# A nanobody against a lysozyme inhibitor domain, mutation by mutation

The starting design was a 117-residue nanobody (VHH), modelled against the strands and adjoining loops of a C-type lysozyme inhibitor domain-containing protein from Burkholderiaceae.

Target sequence: MKRLLACTLAMLGAQAAFAMPLTVPQIQTASTQTTRYDCKGGKSVTVLYTNTRNHQSFAALTVDGRKLLFVNVIAGSGAKYVADQYTWWTKGPQANLYDEMAAKDSSPLLADCETRKK

Starting nanobody: QVQLQESGGGLVQAGGSLRLSCKASGITLDVYEVTWYRQAPGKERELVALIGPFDVTETVDSVKGRFTISRDNVQNTVYLEMNNLKPEDTAVYYCNARFEVSGKEYWGQGTQVTVSS

Computed backbone of the complex, before any changes:
Amino acid sequence: MKRLLACTLAMLGAQAAFAMPLTVPQIQTASTQTTRYDCKGGKSVTVLYTNTRNHQSFAALTVDGRKLLFVNVIAGSGAKYVADQYTWWTKGPQANLYDEMAAKDSSPLLADCETRKK
Amino acid sequence: QVQLQESGGGLVQAGGSLRLSCKASGITLDVYEVTWYRQAPGKERELVALIGPFDVTETVDSVKGRFTISRDNVQNTVYLEMNNLKPEDTAVYYCNARFEVSGKEYWGQGTQVTVSS
Repeated sequence: MKRLLACTLAMLGAQAAFAMPLTVPQIQTASTQTTRYDCKGGKSVTVLYTNTRNHQSFAALTVDGRKLLFVNVIAGSGAKYVADQYTWWTKGPQANLYDEMAAKDSSPLLADCETRKK
Repeated sequence: QVQLQESGGGLVQAGGSLRLSCKASGITLDVYEVTWYRQAPGKERELVALIGPFDVTETVDSVKGRFTISRDNVQNTVYLEMNNLKPEDTAVYYCNARFEVSGKEYWGQGTQVTVSS
């Protein structure tokens, strides 16, 4: 008589892969602010600024299907934020978005952006 | 192919509520600015409310406090919750999705909202 080995099928609980937000718990948020800009050509952009307790600054914005986190870097004037090939550069209420891989004389991707009046 | 499908319109008495839905296929609404527009007969299309990336919202003054825009990224759907409806809210409501930088956009076909007095 052949003994059939009972294979216990362990039901592996299907773990749905949920997208989790990026966290860096070692760097604490001091403030966040959302700003809308109206730009040349009827364009607009929404930027989420995050400042940290260690005095770093970040700008999150969407460049055509990519949510990008820009890091503030030292600039001679205004606030310069970089991510991938892009530069988001603000001076007071005004800003531009540059593609640093574009041809030398190319226009900004977003030009003459101004904070939306309330 | 990209489609925006509005639903949830209909006939409602003044003071009533409706929830409009804009469900997308072929694109992920999470990276778009999504705007509800409306157009009443004989009038220009007007912005009602928008929700941008990072869930930043704007609502036109005439519906502020009555209409709420929201997004469900799991269902790839944007909602317009309309409360305390008035006859002047009667219109065809359109969903628009637009890339902020390039301006590439898509429109739905519209859904009718009729508010009886």

Numbering runs sequentially along each chain and follows no antibody scheme. All structures and outcomes were computed by prediction, and none was measured.

All three of the nanobody's binding loops (CDRs) reached the target. In CDR1, D30 and E33 formed salt bridges with target K67 and R36 respectively, while V31 rested on target T62 and G65. In CDR2, L50 lay against target R36, P53 against target T62, and V56 against target T34 and T46. Binder F54 covered target L48, A60, L61 and K67, and binder E58 paired with target R36 and R116.

In CDR3, F99 lay on the target loop at D64 and G65, and S102 hydrogen-bonded to that same D64. Binder E100 touched target V45 and hydrogen-bonded to target T46. Binder V101 reached target V63, L97 and L110, with its backbone bonded to target K43.

Each variant was built on the best design so far, the incumbent, and compared with it.

## P53T and F99Y

Here P53T and F99Y raised predicted binding. Binder T53 kept proline's contact with target T62 and added hydrogen bonds to it and, through the backbone, to target K67. Y99 lay on target D64 and G65 as phenylalanine had, while binder E100 lost its bond to the side chain of target T46. Threonine's hydroxyl plausibly suited this polar spot, but neither mutation was tested separately. Both were carried forward.

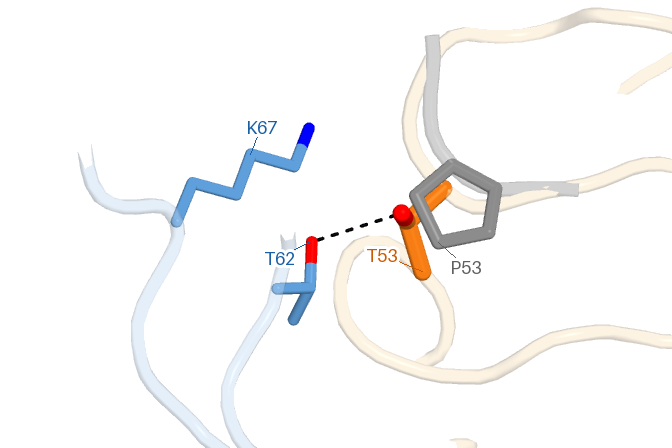
P53T beside target T62 and K67, with the old side chain gray, the new one orange and target residues blue. The close-ups each come from a single predicted structure, whose polar contacts are dashed; the text goes by what most predictions agree on, which may be fewer bonds.

## V101T and S102F

V101T and S102F, when placed in the incumbent, shifted predicted binding sharply downward. No reliable bound arrangement emerged. Binder V101 had sat among target V63, L97, L109 and L110, a greasy setting for threonine's hydroxyl, and phenylalanine could not reproduce serine's side-chain bond to target D64. Either mismatch might have contributed.

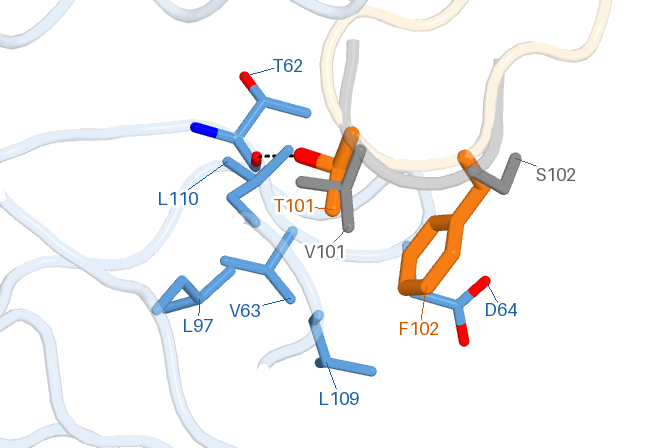
V101T and S102F near target V63, D64, L97, L109 and L110.

## V31F and Y99H

For V31F with Y99H, the predicted verdict was a badly impaired binder. Its position on the target became uncertain. Binder V31 and Y99 had both leaned on target G65, so a bulky ring at 31 may have crowded that loop while the smaller histidine covered less of it.

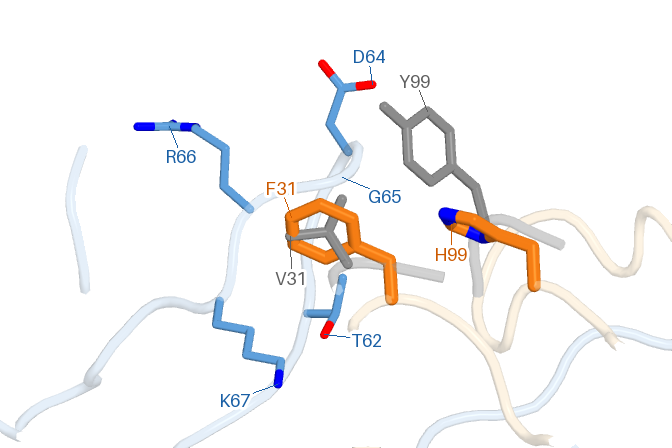
V31F and Y99H near target T62, D64, G65 and K67.

## Y99K and E100K

The Y99K and E100K variant may well bind far less tightly than the incumbent, according to the prediction. It could not be placed with confidence. Binder E100 had hydrogen-bonded to the backbone of target T46, and lysine cannot accept such a bond as glutamate does. The ring lying on target D64 and G65 was also gone, so the cause remained ambiguous.

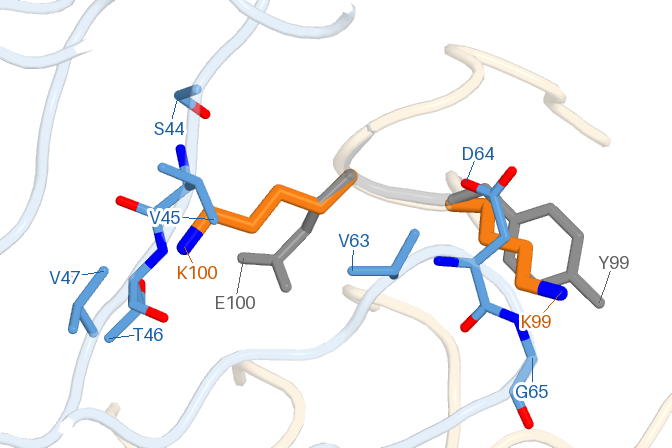
Y99K and E100K laid onto the earlier pose, near target V45, T46, D64 and G65.

## T53W and E58Q

Swapped into the incumbent, T53W and E58Q severely impaired modelled binding. No dependable complex was predicted. Tryptophan may have been too large for the place where binder T53 bonded to target T62 and K67, while glutamine removed the charge that had paired with target R36 and R116.

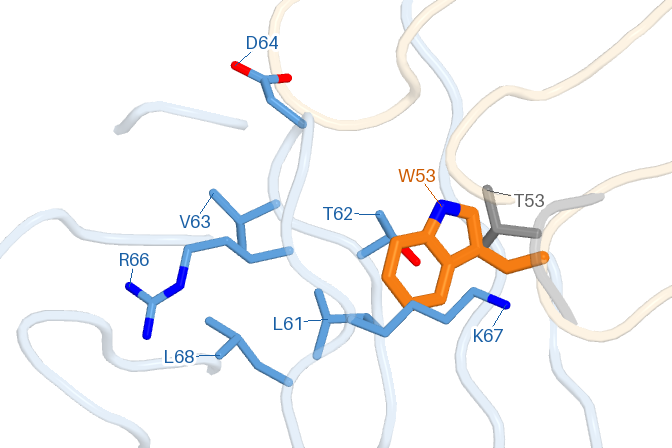
T53W laid onto the earlier pose, near target L61, T62 and K67.

## V31R and F54H

Here V31R and F54H greatly lowered predicted binding, leaving the binding geometry unresolved. Arginine replaced a compact contact on target G65 with a long positive side chain, possibly unwelcome near target K67. Histidine was probably a poorer match than phenylalanine for nonpolar target A60 and L61.

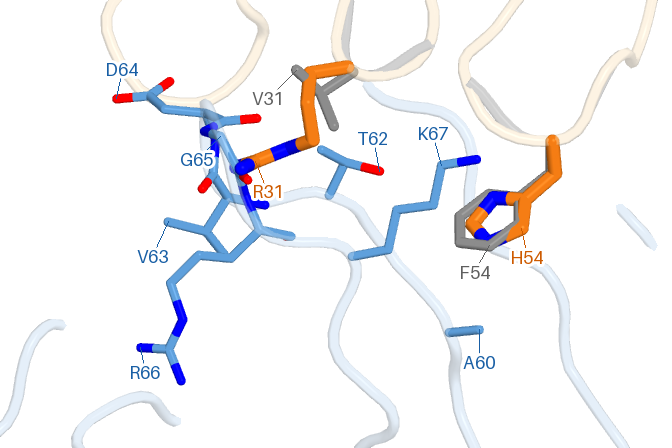
V31R and F54H laid onto the earlier pose, near target A60, T62, G65 and K67.

## G52A and V56W

G52A and V56W, when placed in the incumbent, shifted predicted binding favorably. Binder W56 kept valine's contacts with target T34 and T46 and also reached target R36. A52 grazed target R36 and T46, where glycine had made no lasting contact. A broad aromatic ring can lie well against arginine, which may explain the gain, although alanine's share was not isolated.

Elsewhere, binder E100 gained a salt bridge to target R36 and recovered its side-chain bond to target T46, and binder F54 regained target L48. Binder T53 lost its hydrogen bonds, and L50 loosened from target R36. Both mutations joined the incumbent.

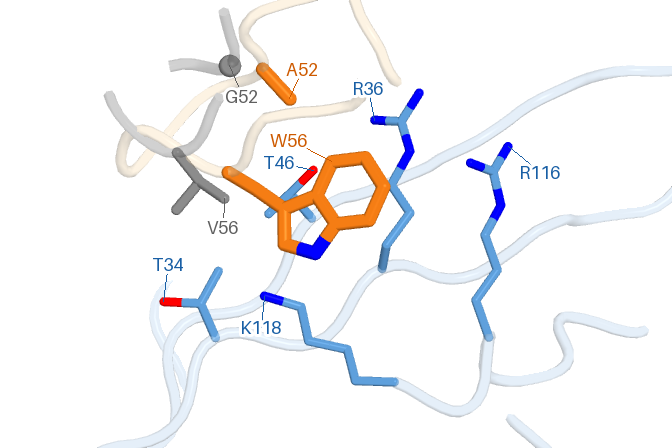
G52A and V56W near target T34, R36 and T46.

## D30T and S102K

The computed verdict on D30T with S102K was a far weaker binder, with no trustworthy placement. Threonine gave up the charge that had paired binder D30 with target K67. Lysine at 102 might seem a natural partner for target D64, but its length may have suited that spot less well than the short, hydrogen-bonding serine.

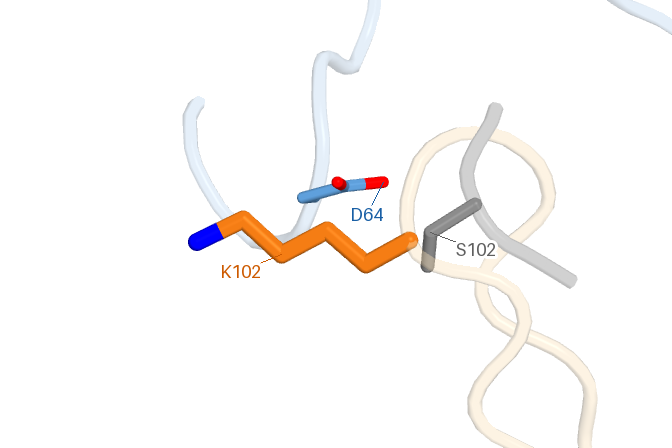
S102K laid onto the earlier pose, beside target D64.

## Y99S and E100H

Taken together, Y99S and E100H were predicted to leave the nanobody bound far less tightly. The model settled on no convincing complex. Histidine lacked the negative charge with which binder E100 engaged target R36, and may have disrupted its bonds to target T46. Serine offered little surface to lay over target D64 and G65.

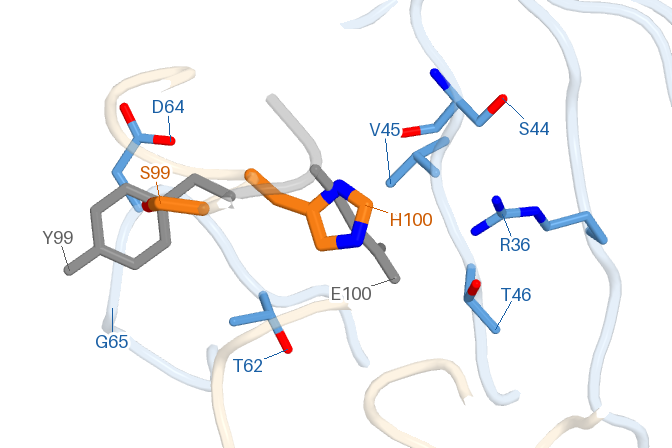
Y99S and E100H laid onto the earlier pose, near target R36, T46, D64 and G65.

## F54L and R98L

Introduced into the incumbent, F54L and R98L strongly impaired expected binding, and the nanobody's placement became doubtful. Leucine, though hydrophobic, may not have covered target L48, A60 and L61 as the flat ring had. Binder R98 had only brushed target K43 and S44, so its contacts explained little.

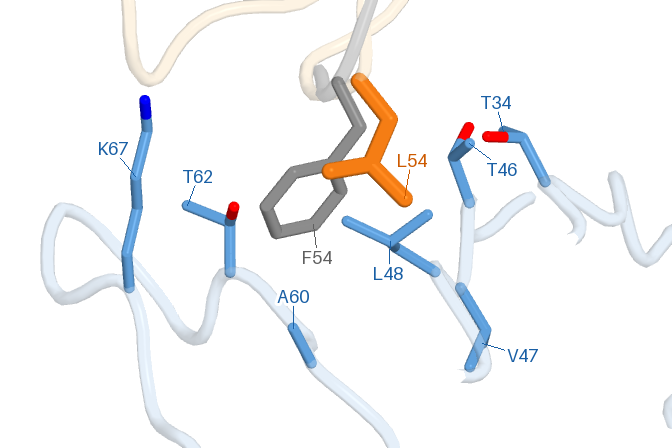
F54L laid onto the earlier pose, near target T46, L48, A60 and T62.

## R98H and E100Y

Here R98H and E100Y lowered computed binding steeply, with no reliable structure to inspect. Binder R98 had been peripheral, whereas E100 had engaged target R36, V45 and T46. Replacing that acid with a bulky neutral ring was the more visible cost, though R98 could have helped shape CDR3.

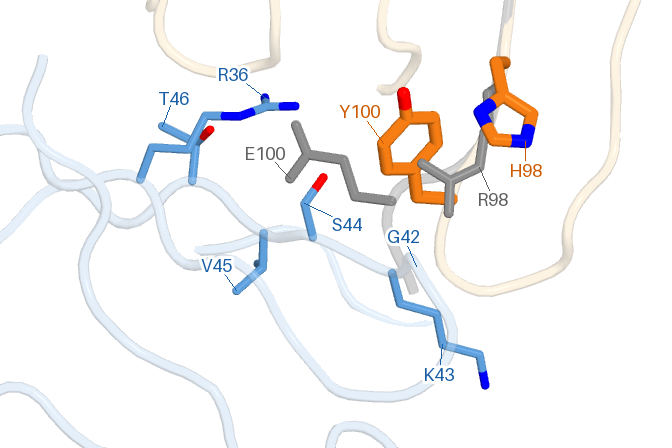
R98H and E100Y near target R36, K43, S44, V45 and T46.

## V31I and W56G

Placed in the incumbent, V31I and W56G shifted modelled binding very unfavorably. Binder G56 only grazed target T34, where tryptophan had covered target T34, R36 and T46. I31 kept target G65 but lost target T62 and K67. The salt bridges from binder D30 and E100 also disappeared, and new contacts, including a bond from binder E33 to target T46, did not compensate. The result fitted a role for the large ring without isolating it.

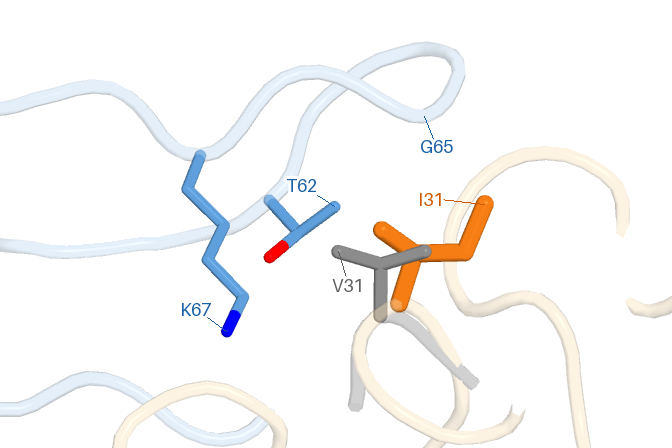
V31I beside target T62, G65 and K67.

## W56A and V101E

For W56A with V101E, the predicted verdict was an impaired binder. Binder A56 held only target T34. E101 left target L97, L109 and L110 and hydrogen-bonded to the backbone of target D64, as might be expected of a charge avoiding a greasy patch. Binder E58 switched its salt bridge from target R116 to R36. The lost nonpolar contact probably outweighed the new polar bonds.

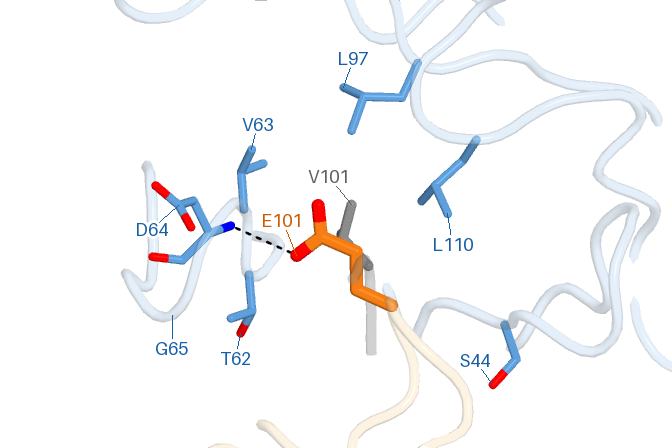
V101E near target V63, D64, L97 and L110.

## Y99Q and V101I

By prediction, the Y99Q and V101I variant may well bind about as tightly as the incumbent. Binder I101 stayed on the hydrophobic patch, touching target V63 and L110. Q99 only skimmed target D64 and G65, and binder S102 lost its bonds to target D64. Those contacts were perhaps dispensable, or isoleucine offset their loss. Neither mutation was carried forward.

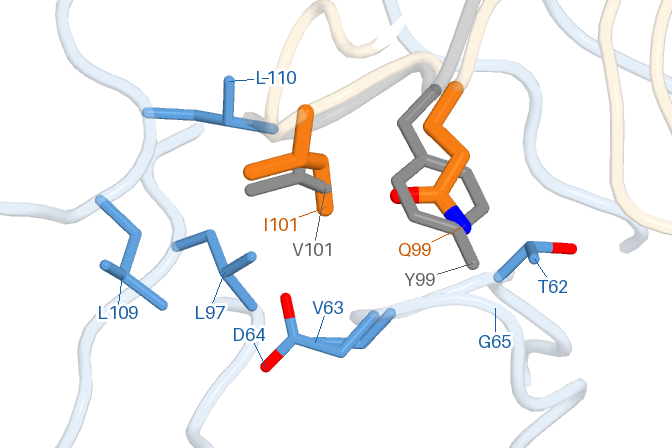
Y99Q and V101I near target V63, D64, G65 and L110.

## L50Q and Y99H

Swapped into the incumbent, L50Q and Y99H greatly impaired predicted binding. Binder Q50 traded leucine's light touch on target R36 for a hydrogen bond to target R116, while H99 merely brushed target T62 and G65. Despite some gains elsewhere, binder V31 left target G65, T53 left target T62, and S102 lost its backbone bond to target D64. A loosened hold around that loop may have been responsible.

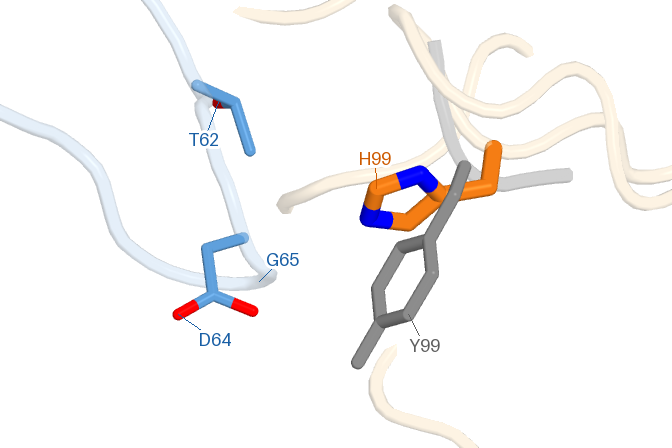
Y99H beside target T62, D64 and G65.

## D30G and R98L

Here D30G and R98L lowered expected binding drastically, and no credible complex remained. Glycine removed the acid that paired with target K67 and may have made CDR1 more flexible. Leucine replaced an arginine only loosely touching target K43 and S44. Both positions had been changed in earlier losing pairs, so neither could be singled out.

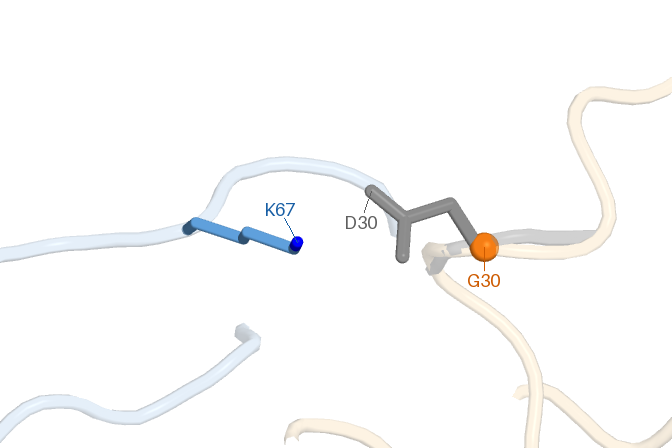
D30G laid onto the earlier pose, beside target K67.

## T53R and V101A

T53R and V101A, when placed in the incumbent, shifted computed binding far downward and left the pose uncertain. Arginine may have been too long for threonine's place on target T62, and brought positive charge near target K67. Alanine was probably too short to reach target L97, L109 and L110 as valine had.

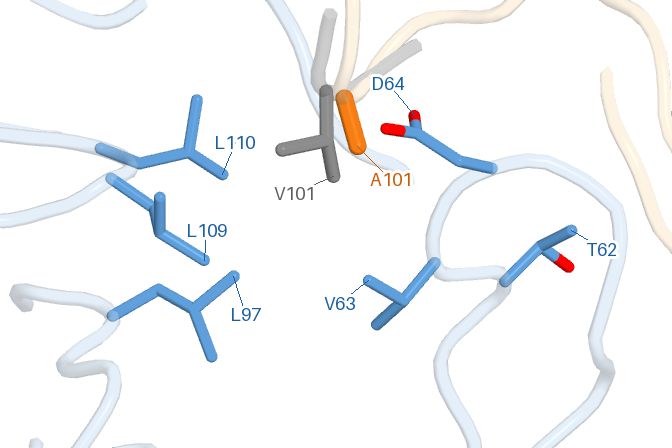
V101A laid onto the earlier pose, near target V63, L97, L109 and L110.

## The final design

The best design carried G52A, P53T, V56W and F99Y. It was predicted to bind far better than the starting nanobody, and its interface was modelled with confidence.

Final nanobody: QVQLQESGGGLVQAGGSLRLSCKASGITLDVYEVTWYRQAPGKERELVALIATFDWTETVDSVKGRFTISRDNVQNTVYLEMNNLKPEDTAVYYCNARYEVSGKEYWGQGTQVTVSS

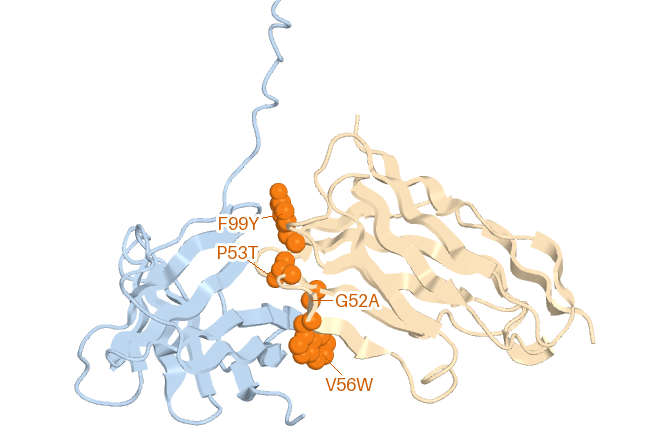
The whole final complex, with the target pale blue, the binder pale orange and the side chains that differ from the start as orange spheres.

## What this target wants from a binder

Because mutations came in pairs, preferences at single positions remain inferences. The predictions favored broad aromatic surfaces in CDR2: tryptophan at 56 over target T34, R36 and T46, and phenylalanine at 54 on target L48, A60 and L61. Compact residues suited binder positions 31, 52 and 53. In CDR3, they favored a branched hydrophobic residue at 101, valine or isoleucine, for the patch around target L110. Tyrosine at 99 suited target D64 and G65, although glutamine was tolerated alongside I101.

The predictions also favored acids facing the target's basic residues: binder D30 toward K67, E58 toward R116, and E100 and the never-varied E33 toward R36. Binder E100 also bonded to target T46, and every variant replacing it fared far worse. A small polar residue at binder 102 suited target D64.

The changes to avoid, by these predictions, were removing those acids, shrinking 54 or 56, making 101 small or polar, and adding bulk at 31, 53 or 102. Variants replacing binder L50 or R98 also fared poorly, so a light contact was no assurance that a position was free to change.